# Designing a minibinder for 2-hydroxychromene-2-carboxylate isomerase

The target is 2-hydroxychromene-2-carboxylate isomerase from Myxococcota.

Target sequence: MPVDFYFDYASPFAYLASETLASRLPSTEIRFRPVYLRGFDLFAKGVPFSPAKTQYLARDFHRCADHHGVPHRFPSNFPINGLYALRGATWTLKNGGFERFHAAAYRAAWAEDRNIGDKSVVIEIANEAGLDWEAFAAGIDSPEIKDQLKAATAEAEARGAFGVPTFFVGDAMFWGHDRMDYVARAARGEA

Starting binder: MKIEDLTKKEKRELVRQLIHAIVHGEYDPNDPESQLAEEIFQENYMEWANDEEDEDVYSFPAAFF

All structures and binding effects here are computed, not measured, and may be mistaken.

## Design 1: E38D, F60V

Binder E38 grazes target F49 and P51, while F60 packs against target F49, T54, F78 and P79. Do these mutations make the binder less sticky?

Prediction: Yes, far less sticky, so the starting binder remains the best design so far. No reliable binding pose emerges. Both side chains shrink, and either could be responsible.

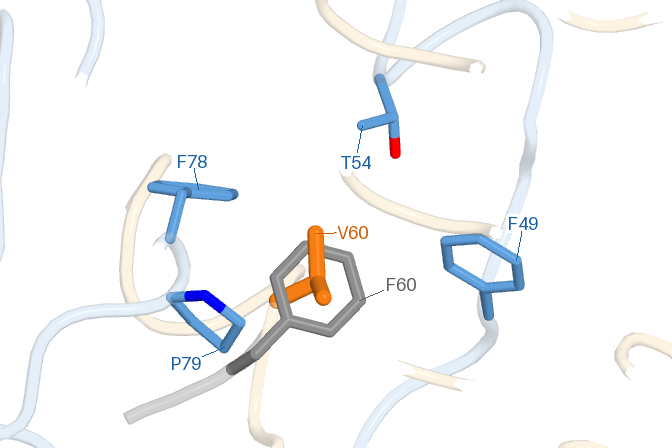
F60V beside target F49, T54, F78 and P79, with the old side chain gray, the new one orange and target residues blue. These views use one predicted model apiece and draw its polar contacts as dashes; only those that persist from model to model count as bonds in the text.

## Design 2: N50L, V57F, F65V

Binder N50 hydrogen-bonds to target A44, V57 touches target R38, and F65 rests on target F43 and V47. Is recognition compromised?

Prediction: No, it is about the same, and the mutations are not kept. L50 loses the hydrogen bond, and F57 still touches R38. V65 trades V47 for target F162 but retains backbone bonds to target V164 and W175, which may explain the tolerance.

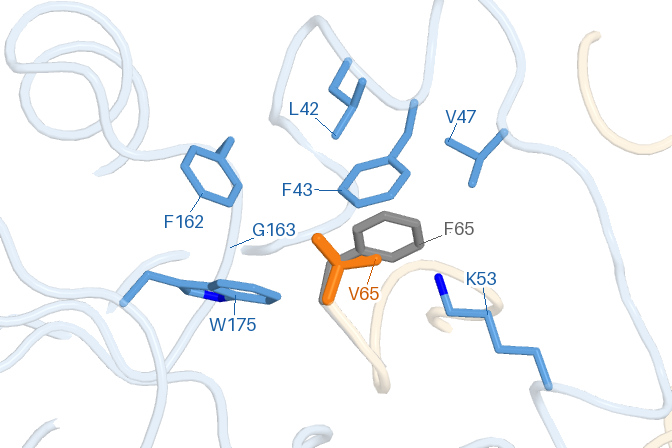
F65V with target F43, V47, F162 and W175.

## Design 3: A62S, F65Y

Binder A62 sits against target L37 and F43, and F65 against target F43 and V47. Does adding two hydroxyls damage the interface?

Prediction: Yes, binding likely suffers, so neither is kept. Both residues retain their contacts, but binder R16 and H20 lose hydrogen bonds to target S76. Polar serine may suit its greasy surroundings poorly.

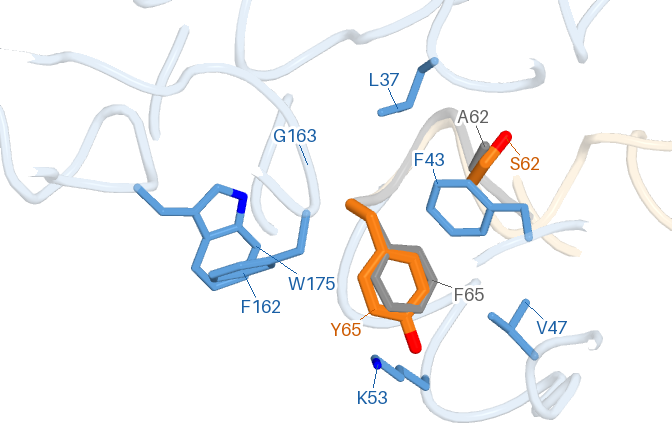
A62S and F65Y with target L37, F43 and V47.

## Design 4: F41Y, Y45R, F65Y

Binder F41 touches target F49, Y45 touches target G46, and F65 lies on target F43 and V47. Would you keep this variant?

Prediction: Either way, since binding hardly shifts; the starting binder stays. Y41 adds a hydrogen bond to target V47's backbone, while R45 and Y65 preserve the old contacts. Binder R16 and D54 lose contacts, possibly offsetting the gain.

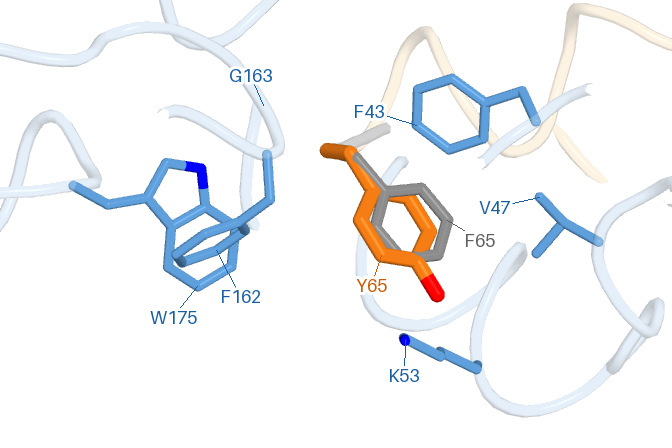
F65Y with target F43, V47 and W175.

## Design 5: R16Q, D54S, A62G

Binder R16 bonds to target S76 and touches P79, D54's backbone bonds to target R38, and A62 meets target L37 and F43. Is this an upgrade?

Prediction: No, a downgrade, and it is discarded. Q16 bonds to target F78's backbone instead, while S54 and G62 scarcely reach the target. Glycine removes a packing methyl and may loosen the helix.

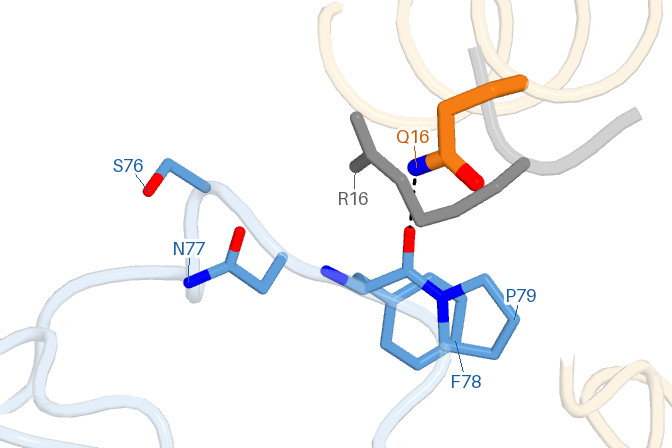
R16Q with target S76, N77, F78 and P79.

## Design 6: F41Y, W48P, F65Y

Binder F41 contacts target F49, W48's backbone bonds to target R38, and F65 contacts target F43 and V47. Are these mutations harmful or helpful?

Prediction: Helpful, making this the best design so far. The pose shifts, and P48 gives up the R38 bond. Y41 bonds to target V47, Y65 stays on F43, and binder Y45 gains a backbone bond to target G46 and packing on target V47 and P48. Design 4 has the same two new tyrosines, so the benefit probably depends on proline reshaping the binder's loop, on retaining Y45, or both.

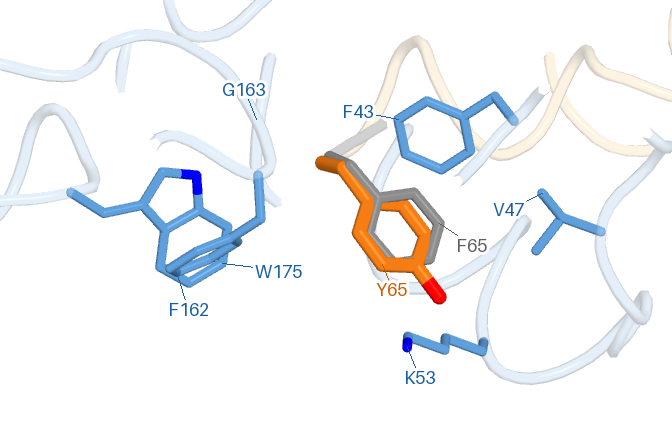
F65Y with target F43, V47 and W175.

## Design 7: I19L, D56E, A63K

Binder I19 touches target F78 and P79, D56 forms a salt bridge with target R38, and A63 sits on target F78. Does the binder become less sticky?

Prediction: Yes, much less, so design 6 stays. The model finds no dependable pose. A long, charged lysine in a tight hydrophobic site is the likeliest cause, though it is not tested alone.

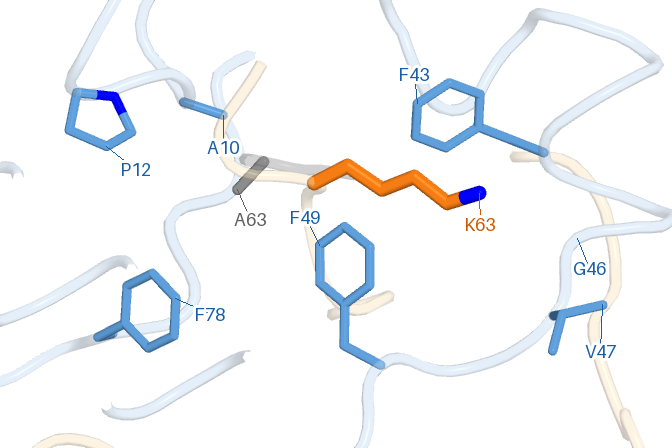
A63K with target A10, P12, F43 and F78.

## Design 8: P48Y, V57L, A63Y

Binder P48 and V57 only brush target A44 and P79, respectively, and A63 touches target F78. Is recognition compromised?

Prediction: Yes, it is compromised, and design 6 stays. Y48 finds no lasting partner, L57 meets P79, and Y63 reaches target A10, S11, R38, F78 and P79. However, binder Y41 loses packing. The bulky Y63 or the missing proline may unsettle the fit.

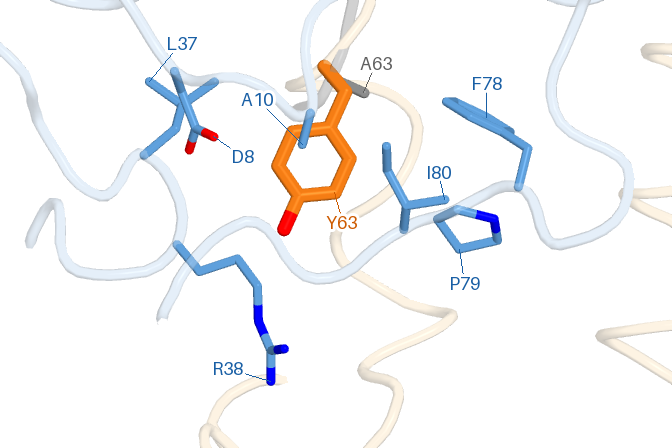
A63Y with target A10, R38, F78 and P79.

## Design 9: V23P, E38D, Y45W

Binder V23 packs against target A58, F74 and F78, E38 skims target P51, and Y45 lines target G46 to P48. Is the interface damaged?

Prediction: Yes, binding likely suffers badly, and the variant is dropped. D38 touches P51, but P23 loses A58 and W45 loses the backbone bond to G46. Proline may also distort the binder's first helix.

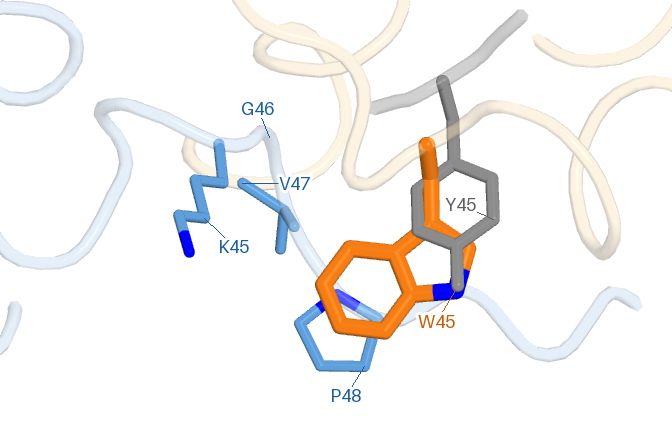
Y45W with target K45, G46, V47 and P48.

## Design 10: S59N, F60A

Binder S59 lightly touches target R38 and G46, while F60 spans target F49, T54, F78 and P79. Keep or drop?

Prediction: Drop it; binding suffers greatly. N59 touches R38, A60 retains only P79, and binder Y45 and Y58 lose backbone bonds to target G46 and V47. That weakened hold may matter as much as the missing ring.

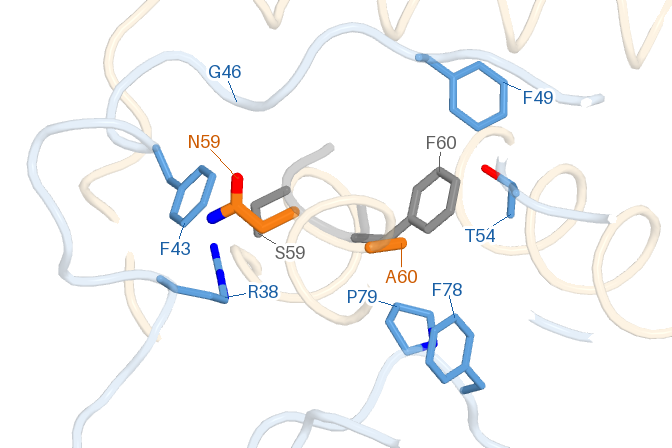
S59N and F60A with target R38, F49, F78 and P79.

## Design 11: Y58F, S59G, P61L

Binder Y58 shares a backbone bond with target V47, S59 grazes target R38 and G46, and P61 rests on V47. Is this an upgrade?

Prediction: No, a large downgrade, leaving design 6 in place. L61 adds target F49, but F58 disengages, G59 remains peripheral, and binder F60 loses target F49 and T54. The mutations may reshape the helix carrying these residues.

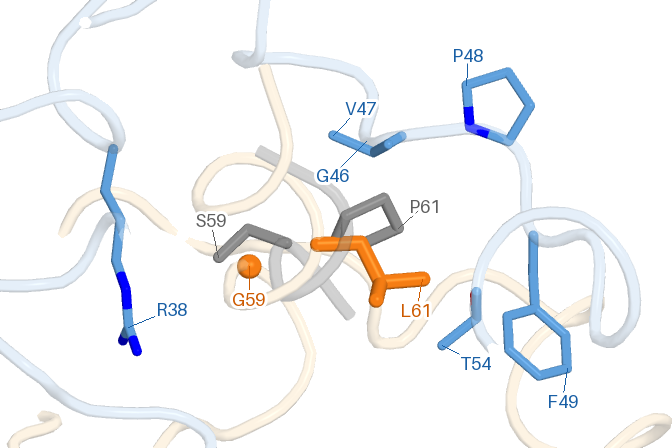
S59G and P61L with target R38, V47 and F49.

## Design 12: H20R, I22V, F60A

Binder H20 touches target S76, I22 meets target F49, P51, T54 and Q55, and F60 covers target F49, T54, F78 and P79. Harmful or helpful?

Prediction: Helpful, and this becomes the best design so far. R20 reaches target N77 and bonds to F78's backbone, while V22 keeps the old partners. A60 touches only P79, but binder I19 and F64 pick up F49 and T54. The ring is therefore dispensable here, suggesting that design 10 suffers from S59N or from lacking these accompanying mutations.

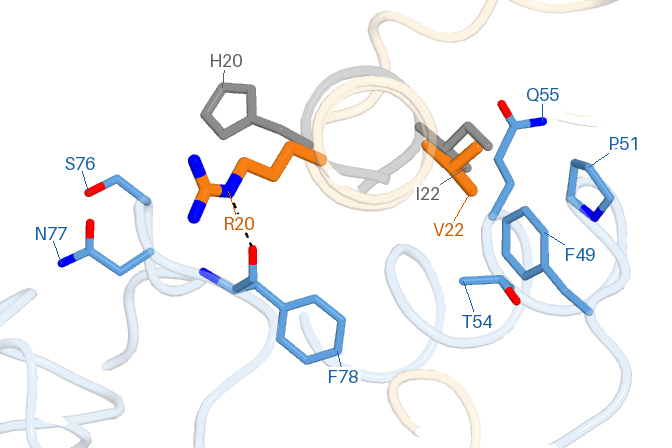
H20R and I22V with target F49, P51, N77 and F78.

## Design 13: V23A, D51N

Binder V23 lies against target F74 and F78, and D51 has no consistent partner. Does the binder become less sticky?

Prediction: Yes, less sticky, so design 12 stays. N51 gains bonds to target Y36 and R38, and A23 keeps both neighbors, but binder F64 loses F74. Alanine may underfill this aromatic patch.

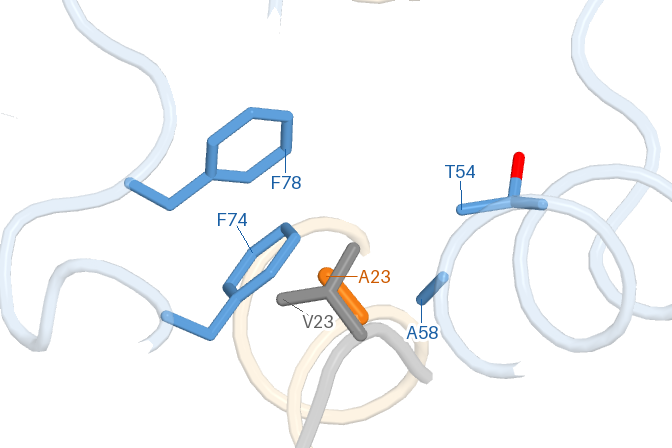
V23A with target T54, A58, F74 and F78.

## Design 14: E47M, E55R

Binder E47 just brushes target K45, and E55 makes no lasting contact. Is recognition compromised?

Prediction: No, it improves, giving a new best design so far. M47 remains peripheral, while R55 bonds to the backbones of target R38 and A44, and binder D56 regains its salt bridge with R38. Arginine's reach toward backbone carbonyls plausibly helps, although the two mutations are not separated.

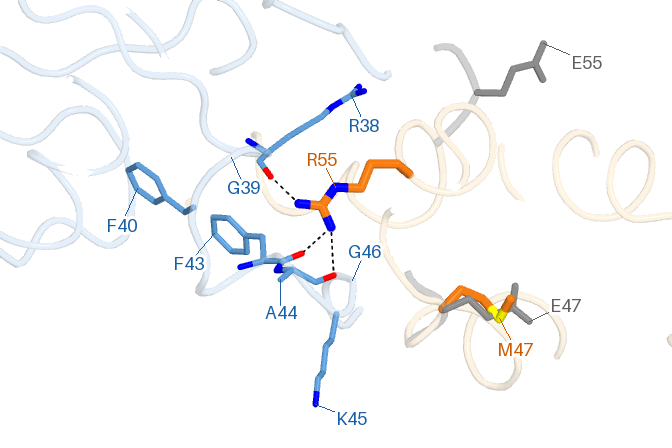
E47M and E55R with target R38, A44 and K45, the old binder overlaid on the new pose.

## Design 15: E38D, Y58Q, F64Y

Binder E38 touches target P51, Y58 bonds to target V47's backbone, and F64 nestles among target P12, T54, L57, F74 and F78. Is the interface damaged?

Prediction: Yes, binding likely suffers severely; design 14 stays. D38 and Q58 lose those contacts, and Y64 trades T54 and F74 for target F13 and A58. Burying a hydroxyl in this nonpolar pocket may be costly.

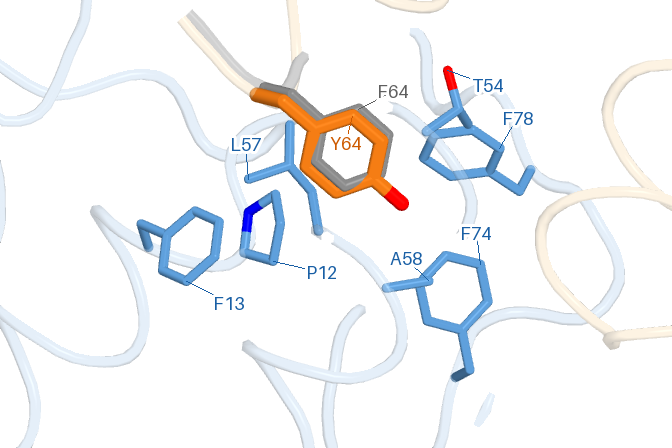
F64Y with target P12, F13, L57, F74 and F78.

## Design 16: Y27Q, Y41V, Y65E

Binder Y27 rests on target P51, Y41 engages target V47, P48 and F49, and Y65 lies on target F43 and V47. Keep or drop?

Prediction: Drop it; binding is much weaker. Q27 hardly reaches P51, V41 retains only F49, and E65 loses V47. Its new salt bridge with target K53 apparently cannot offset the lost aromatic packing and Y41's hydrogen bond.

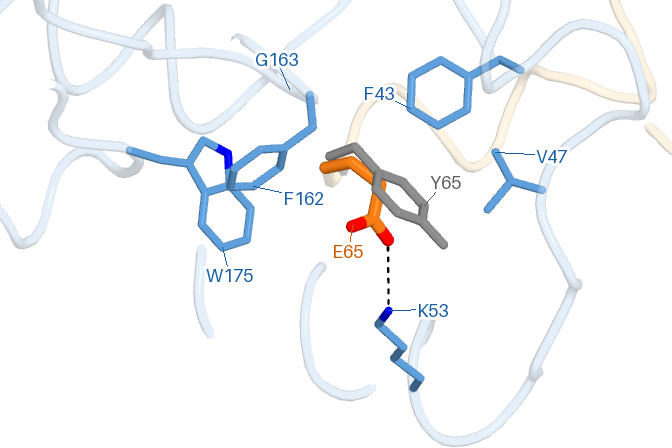
Y65E with target F43, V47 and K53.

## Design 17: H24F, Y41W, R55D

Three binder side chains bond to target backbone: H24 to F74 and P75, Y41 to V47, and R55 to R38 and A44. Is replacing them an upgrade?

Prediction: No, a steep downgrade, and it is discarded. F24 and W41 still pack, and D55 forms a salt bridge with target R38, but binder D56 loses its own. All those bonds to the backbone vanish, probably explaining the decline.

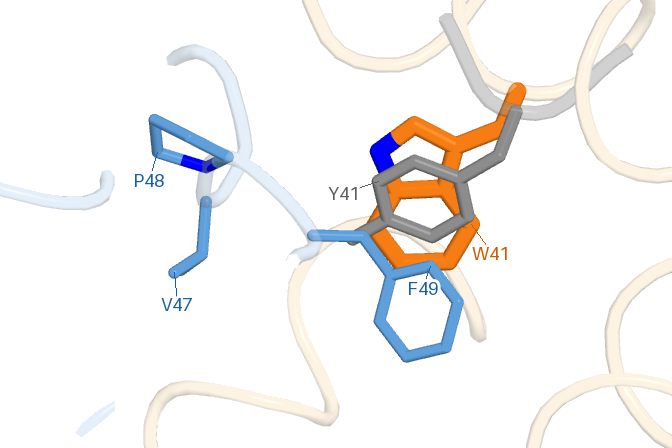
Y41W with target V47, P48 and F49.

## What this target wants from a binder

Design 14 is best overall, with a confidently modelled interface and predicted binding far better than the start. It carries H20R, I22V, F41Y, E47M, W48P, E55R, F60A and F65Y.

Final binder: MKIEDLTKKEKRELVRQLIRAVVHGEYDPNDPESQLAEEIYQENYMMPANDEEDRDVYSAPAAFY

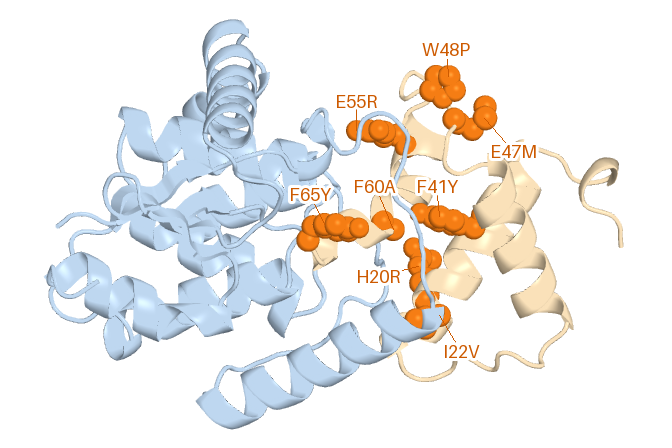
The final complex, with the target pale blue, the binder pale orange and mutated side chains as orange spheres.

The predictions favor nonpolar side chains at binder positions 19, 22, 23 and 64, covering target F49, F74, F78 and their neighbors. They favor alanine at 62 and 63, with room for an aromatic ring at 65, whose backbone bonds to target V164 and W175. Binder Y41, Y45, Y58 and P61 hold the target loop around V47, possibly aided by the binder's proline at 48. Binder R20, H24, Y41 and R55 supply hydrogen bonds to target backbone, while D56 pairs with target R38.

The predictions argue against bulk or charge at 63, proline or alanine at 23, a hydroxyl at 62 or 64, and trading bonds to the backbone for salt bridges. Every design containing E38D or replacing S59 also fares far worse. Because mutations always come in groups, each individual preference remains an inference.